Client: The target is the auto-transporter adhesin head GIN domain-containing protein from Odoribacter splanchnicus: MKTILLILTLIITNEVYSQTFKVSDLKIYGLSDEETQKKKKDGLGAKIELIFYEKSVKVIIYEQNGEIDDEVVLDQDDKNKNRYVNIQKDARSTLKIELTLNTIINYIHSATLSTSWKKVDSYGRSYKEGSIDITLKRD

The starting nanobody, numbered sequentially, is: QVQLQESGGGLVQAGGSLRLSCAASGSISSYGDVGWYRQAPGKQREFVAISDGPDPDLAGSVKGRFTISRDNAKNTVYLQMNSLEPEDTAVYYCNVFEAPKRYWGQGTQVTVSA

A model of the two together, with the target as the first chain:
């Protein structure tokens, strides 16, 4: 079992490009003033790691103590190779997570990580929506 | 981080009742939405009920039989299921959406026998 796992890990291991960023700015809409201030306080300067695969990226958000706060996998957009998206949708809600890379030549200078949400009532009207737009810069 | 613990699932005969509970750890802001979803074998996960919208809402297939309620002081959401039918058999999941994150419980099995 362990030997088979090791062999599969070595065979499946692709060249993975990893790059670390810091949160340099947050623009928040749709939350209370108290929640907005808390998320800005906790989020500014936070470490974010991007791990790139062939057609996806794993986004890892760290807490100040070095533990992982959150992680999500985004799929590369077919039309824009600098854009990665994860959309979670059901009958009453949509959660969209979008990463857009700002590259110069083959160098990622900065990025924008945008999370947006929308909830609808039984009449299809929005009753809760908002977004958090995070600017990522190299450290 | 919010952790969710469902309880109250089990085996019940058709026509019976069950009450599901979803207890959330930690604080959920006033913008946290709580809902119930279910997944029957071989089917996609489907919406059952939501609390914390302008009105509680239920999927058409369960209206009149199920009721959703929330106890904010206990940070707990309930799904009262009456007049259960075999087609209600599924794993029931609690969901909390506290922007920008969505949290899911482990699920609780509900089995309705003829």

Consultant: All structures and binding outcomes here are computed estimates, and none has been measured.

Client: Do F to N at position 97 and P to T at position 100 improve binding?

Consultant: No, predicted binding is worse, with no reliable pose. In CDR3, F97 rests against target L95, W117 and K119, and P100 against target T115, W117 and I132. Polar replacements may suit this largely hydrophobic patch poorly.

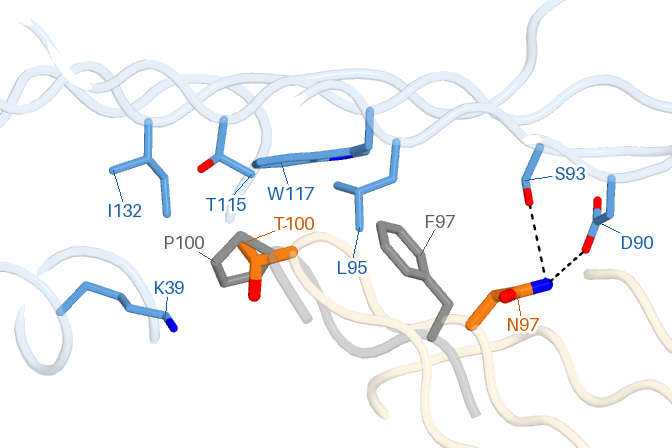
Positions 97 and 100 mutated near target L95, W117 and I132, with old side chains gray, new ones orange and target residues blue. Throughout, dashed lines are the polar contacts of just the one model drawn; the text counts only contacts that most of the models share.

Client: Would D to N at position 33 and K to R at position 101 leave binding unaffected?

Consultant: No, it is predicted to drop. D33 in CDR1 forms salt bridges with target K119 and K128, and K101 in CDR3 with target D69. The mutant has no dependable pose, so the cause is unclear.

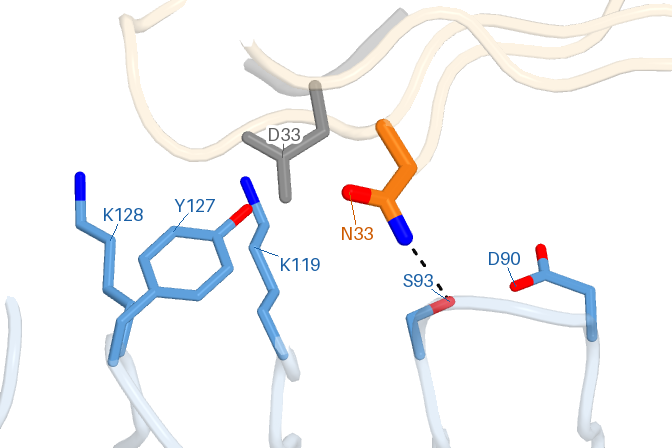
D to N at position 33, near target K119 and K128.

Client: What is the impact of Y to F at position 31 and D to K at position 52?

Consultant: Negative, the predictions suggest, with the placement uncertain. In the baseline, Y31 lies against target E35 and its backbone hydrogen-bonds to target K128, while D52 in CDR2 grazes target Y127. The lost hydroxyl or the reversed charge could be responsible.

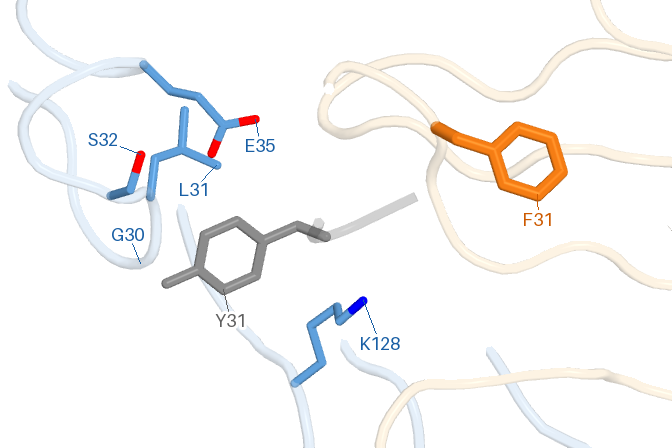
Y to F at position 31, overlaid on the baseline pose near target E35 and K128.

Client: Is S to T at position 29 likely to hurt?

Consultant: No, predicted binding stays about the same. S29 in CDR1 only brushes target E35, and threonine makes no steady contact, so little seems at stake. The baseline remains the starting design.

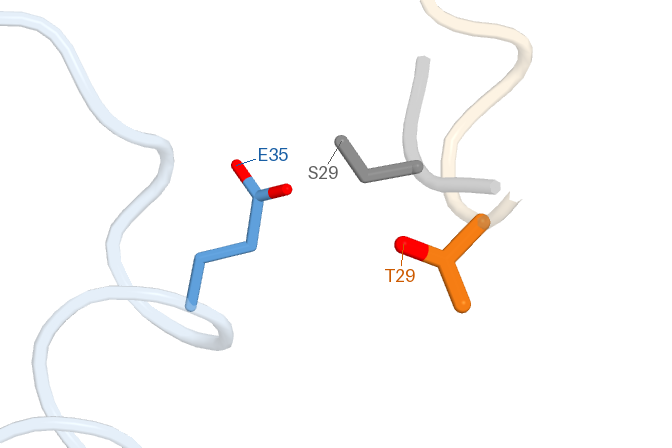
S to T at position 29, near target E35.

Client: Do D to N at position 33 and R to F at position 102 improve binding?

Consultant: Yes, predicted binding goes up, making this the baseline. R102 in CDR3 hydrogen-bonds to target S93, whereas the phenylalanine ring spreads across target Q88, K89, D90, S93 and L95, plausibly burying more surface. N33 gives up the salt bridges but touches target K119 and hydrogen-bonds to target S93. The pose shifts, bringing framework Y37 and F47 onto target A91. Neither mutation can take sole credit here.

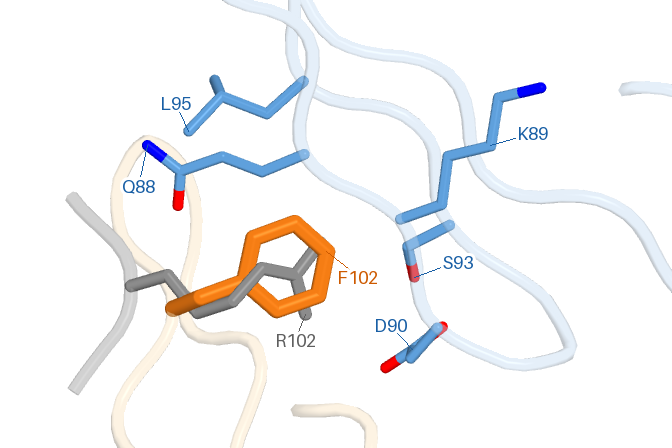
R to F at position 102, beside target Q88, K89, D90, S93 and L95.

Client: Would Y to W at position 31 and D to L at position 52 leave binding unaffected?

Consultant: No, it is predicted to fall sharply, with no convincing pose. In the baseline, Y31's backbone hydrogen-bonds to target K119, and D52 to target Y127. Leucine's side chain cannot hydrogen-bond, and tryptophan may be too bulky.

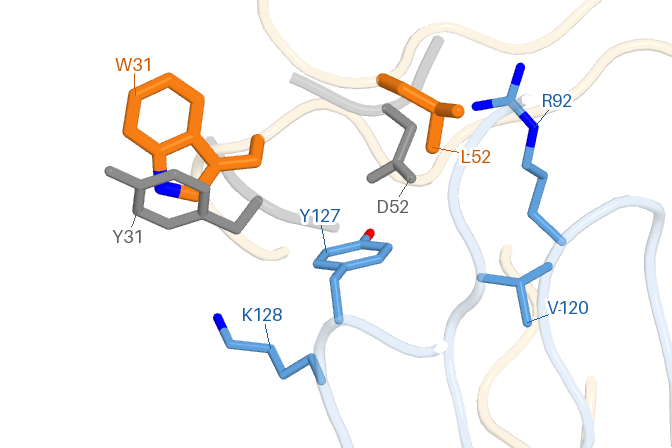
Y to W at position 31 and D to L at position 52, overlaid on the baseline pose near target R92, Y127 and K128.

Client: What is the impact of D to E at position 55 and F to W at position 97?

Consultant: Strongly negative in the prediction, which settles on no pose. D55 in CDR2 hydrogen-bonds to target S122, and F97 sits against target S93, L95, W117 and K119. Both replacements are larger and may overfill their sites.

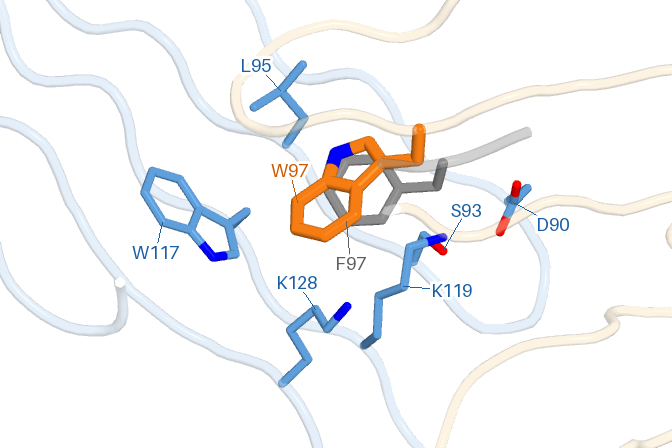
F to W at position 97, near target L95, W117 and K119.

Client: Are F to L at position 97 and P to N at position 100 likely to hurt?

Consultant: No, predicted binding holds about level, and the baseline stays. L97 loses target W117 but keeps S93, L95 and K119. N100 touches target T115 and I132 as well as proline's partner, W117. Apparently leucine can substitute at 97, and 100 can tolerate a polar residue.

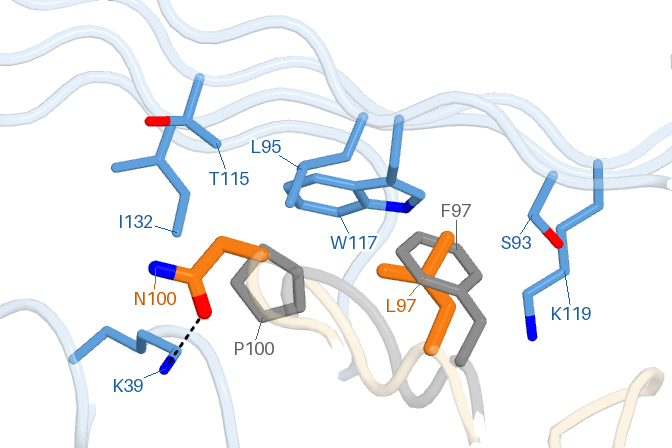
F to L at position 97 and P to N at position 100, near target L95, W117 and I132.

Client: Does G to E at position 53 improve binding?

Consultant: Yes, predicted binding rises, and this becomes the baseline. Glycine has no steady contact from this CDR2 position, and glutamate merely skims target Y127. Binder Y31 and N33 lose contacts with target K119, so the contacts don't explain the gain.

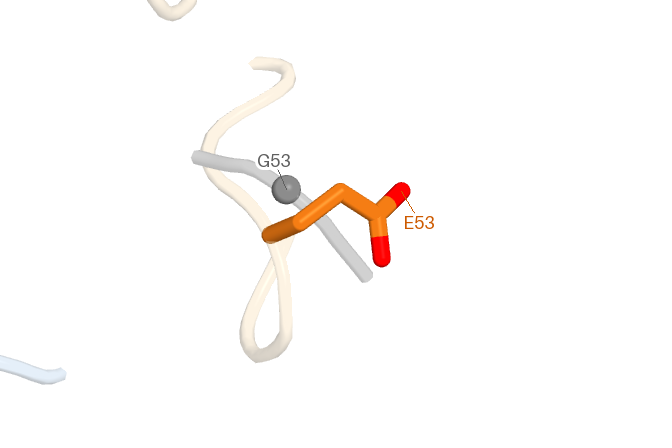
G to E at position 53, with no target residue close enough to draw.

Client: Would F to R at position 102 leave binding unaffected?

Consultant: No, a large drop is predicted. Arginine hydrogen-bonds to target Q88 and S93 and pairs with target D90, but loses the ring's packing on target K89 and L95. Binder Y37 and N95 also lose hydrogen bonds to target A91 and D90, respectively. This isolated reversal suggests that broad packing is worth more here than added polar bonds.

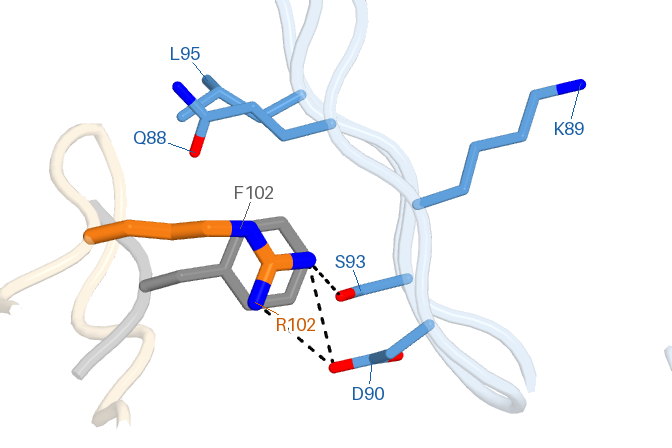
F to R at position 102, beside target Q88, D90, S93 and L95.

Client: What is the impact of F to P at position 97 and F to H at position 102?

Consultant: Strongly negative by prediction, without a trustworthy pose. Both phenylalanines cover target S93 and L95. Proline may distort CDR3 and histidine is smaller and more polar, so either could disrupt that cover.

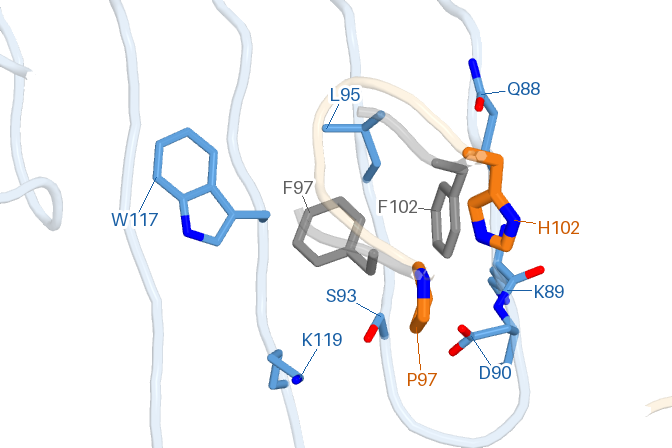
F to P at position 97 and F to H at position 102, overlaid on the baseline pose near target S93, L95 and W117.

Client: Are I to W at position 50 and P to Y at position 100 likely to hurt?

Consultant: Yes, predicted binding is far worse, and the pose is unresolved. I50 in CDR2 leans on target R92, and P100 on target W117 and I132. One or both sites may lack room for a large ring.

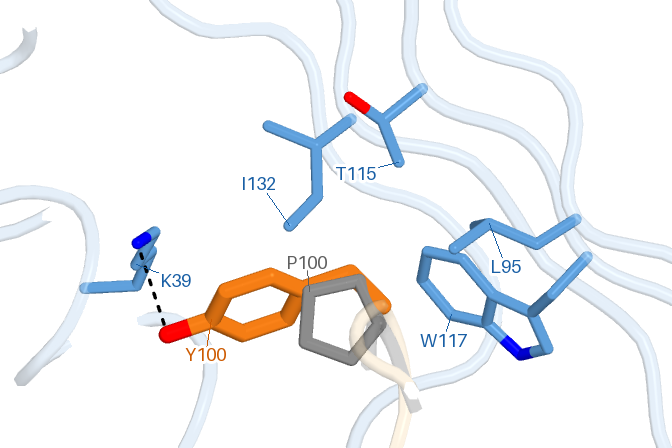
P to Y at position 100, near target T115, W117 and I132.

Client: Do D to Q at position 55 and D to I at position 57 improve binding?

Consultant: No, it is predicted to be much worse. Baseline D55 has a salt bridge and backbone hydrogen bond with target R92, plus hydrogen bonds to target S122. Glutamine just grazes R92, and losing that network probably matters. Position 57 only brushes those target residues before and after.

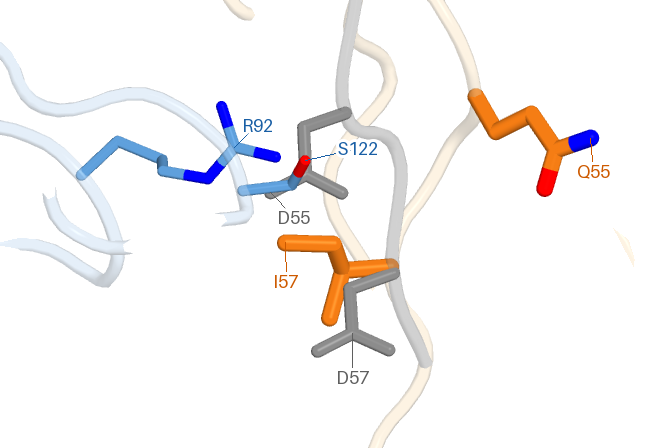
D to Q at position 55 and D to I at position 57, near target R92 and S122, with the old binder laid onto the new pose.

Client: Would D to K at position 55 and F to G at position 102 leave binding unaffected?

Consultant: No, a steep fall is predicted, with no credible pose. Lysine would bring positive charge beside target R92, and glycine removes the ring covering target Q88, K89, D90, S93 and L95. Either could be costly.

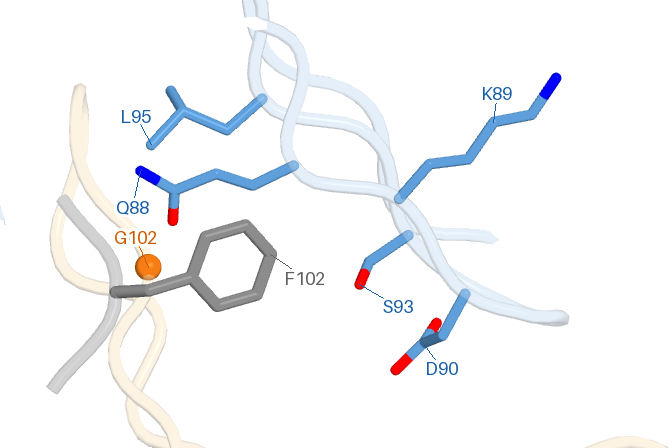
F to G at position 102, beside target Q88, D90, S93 and L95.

Client: What is the impact of P to A at position 56 and D to I at position 57?

Consultant: Strongly negative, as modelled. I57 now rests on target R92, but A56 loses proline's faint touch there, and binder D55 loses hydrogen bonds to target R92 and S122. Removing proline's rigidity or aspartate's charge may unsettle CDR2.

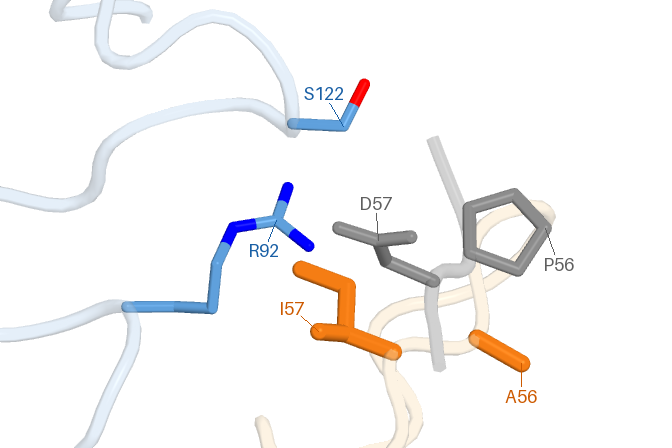
P to A at position 56 and D to I at position 57, near target R92 and S122.

Client: Are D to E at position 55 and F to Y at position 102 likely to hurt?

Consultant: Yes, heavily, the predictions say. E55 holds neither target R92 nor S122. Y102 hydrogen-bonds to target S93 and keeps L95, but loses the packing on target Q88, K89 and D90. Both sites give up contacts, so their shares are unclear.

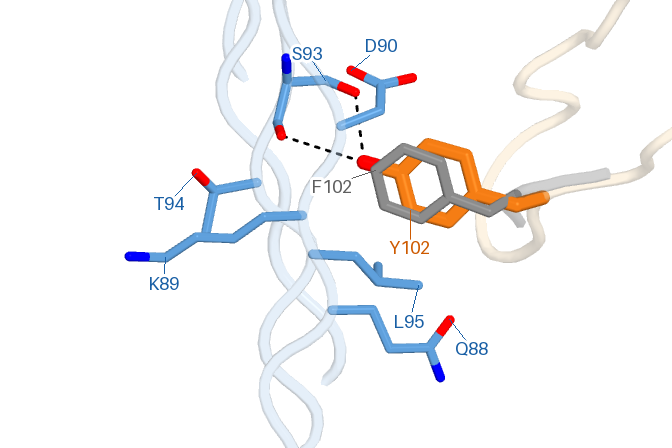
F to Y at position 102, beside target Q88, D90, S93 and L95.

Client: Do N to G at position 33 and D to E at position 57 improve binding?

Consultant: Yes, predicted binding goes up, giving a new baseline. G33 loses only a faint touch with target K119. E57 forms a salt bridge with target R92, which the shorter aspartate only brushes, and binder E53 gains a backbone hydrogen bond to R92 and packing on target Y127. The extra reach may help, though neither mutation is tested alone.

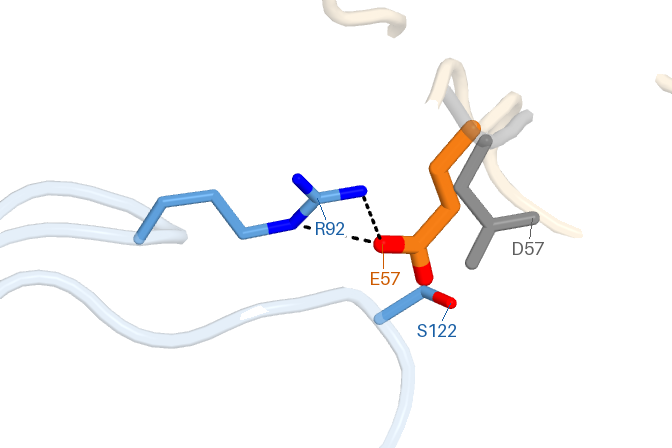
D to E at position 57, near target R92 and S122.

Client: Would D to E at position 55 alone leave binding unaffected?

Consultant: No, it is predicted to drop, so the baseline stays. Glutamate loses all of aspartate's bonds to target R92 and S122. Binder D52 picks up a salt bridge with R92, but binder E53 and P54 slip off target Y127 and D121, respectively. With charge unchanged, side-chain length appears to matter.

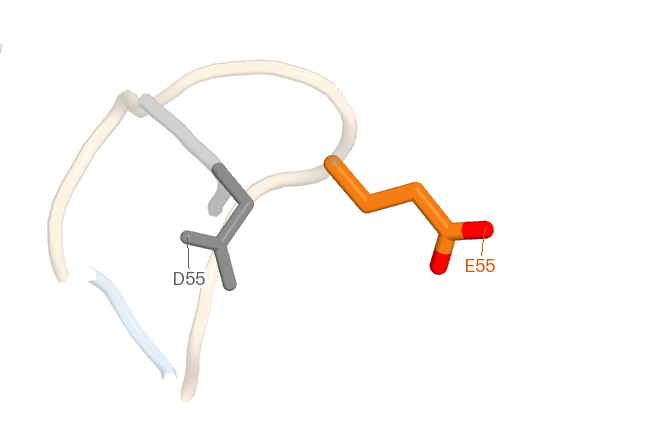
D to E at position 55, with the old binder laid onto the new pose and no target residue close enough to draw.

Client: Which design is best overall?

Consultant: The last baseline, carrying G33, E53, E57 and F102, has a confident modelled interface and is predicted to bind far better than the start: QVQLQESGGGLVQAGGSLRLSCAASGSISSYGGVGWYRQAPGKQREFVAISDEPDPELAGSVKGRFTISRDNAKNTVYLQMNSLEPEDTAVYYCNVFEAPKFYWGQGTQVTVSA

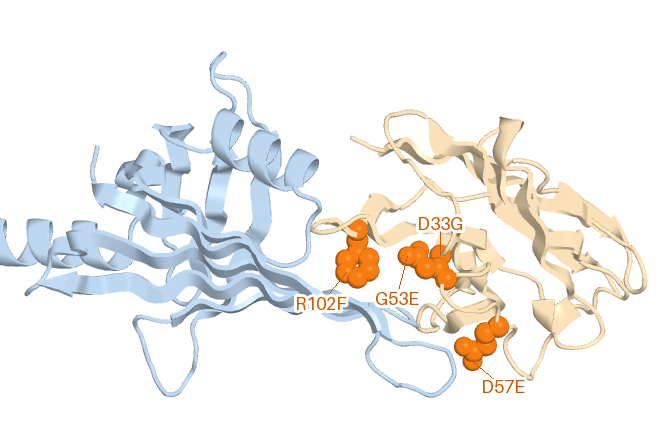
The final complex, with the target pale blue, the binder pale orange and side chains differing from the start as orange spheres.

Client: What does this target want from a binder?

Consultant: The predictions favor hydrophobic packing from CDR3 and acidic side chains in CDR2. Phenylalanine at 102 covers target Q88, K89, D90, S93 and L95. Position 97 suits phenylalanine, or apparently leucine, against target L95 and K119, with a compact residue at 100 against target W117. Framework Y37 and F47 rest on target A91.

In CDR2, they favor aspartate at 55 for target R92 and S122, glutamate at 57 reaching R92, and glutamate at 53, which ends up paired with target K119 and packed on Y127.

They argue against arginine at 102 and even glutamate at 55. Large rings at 50 and 100, tryptophan or proline at 97, and isoleucine at 57 also look risky, though that evidence comes only from paired mutations.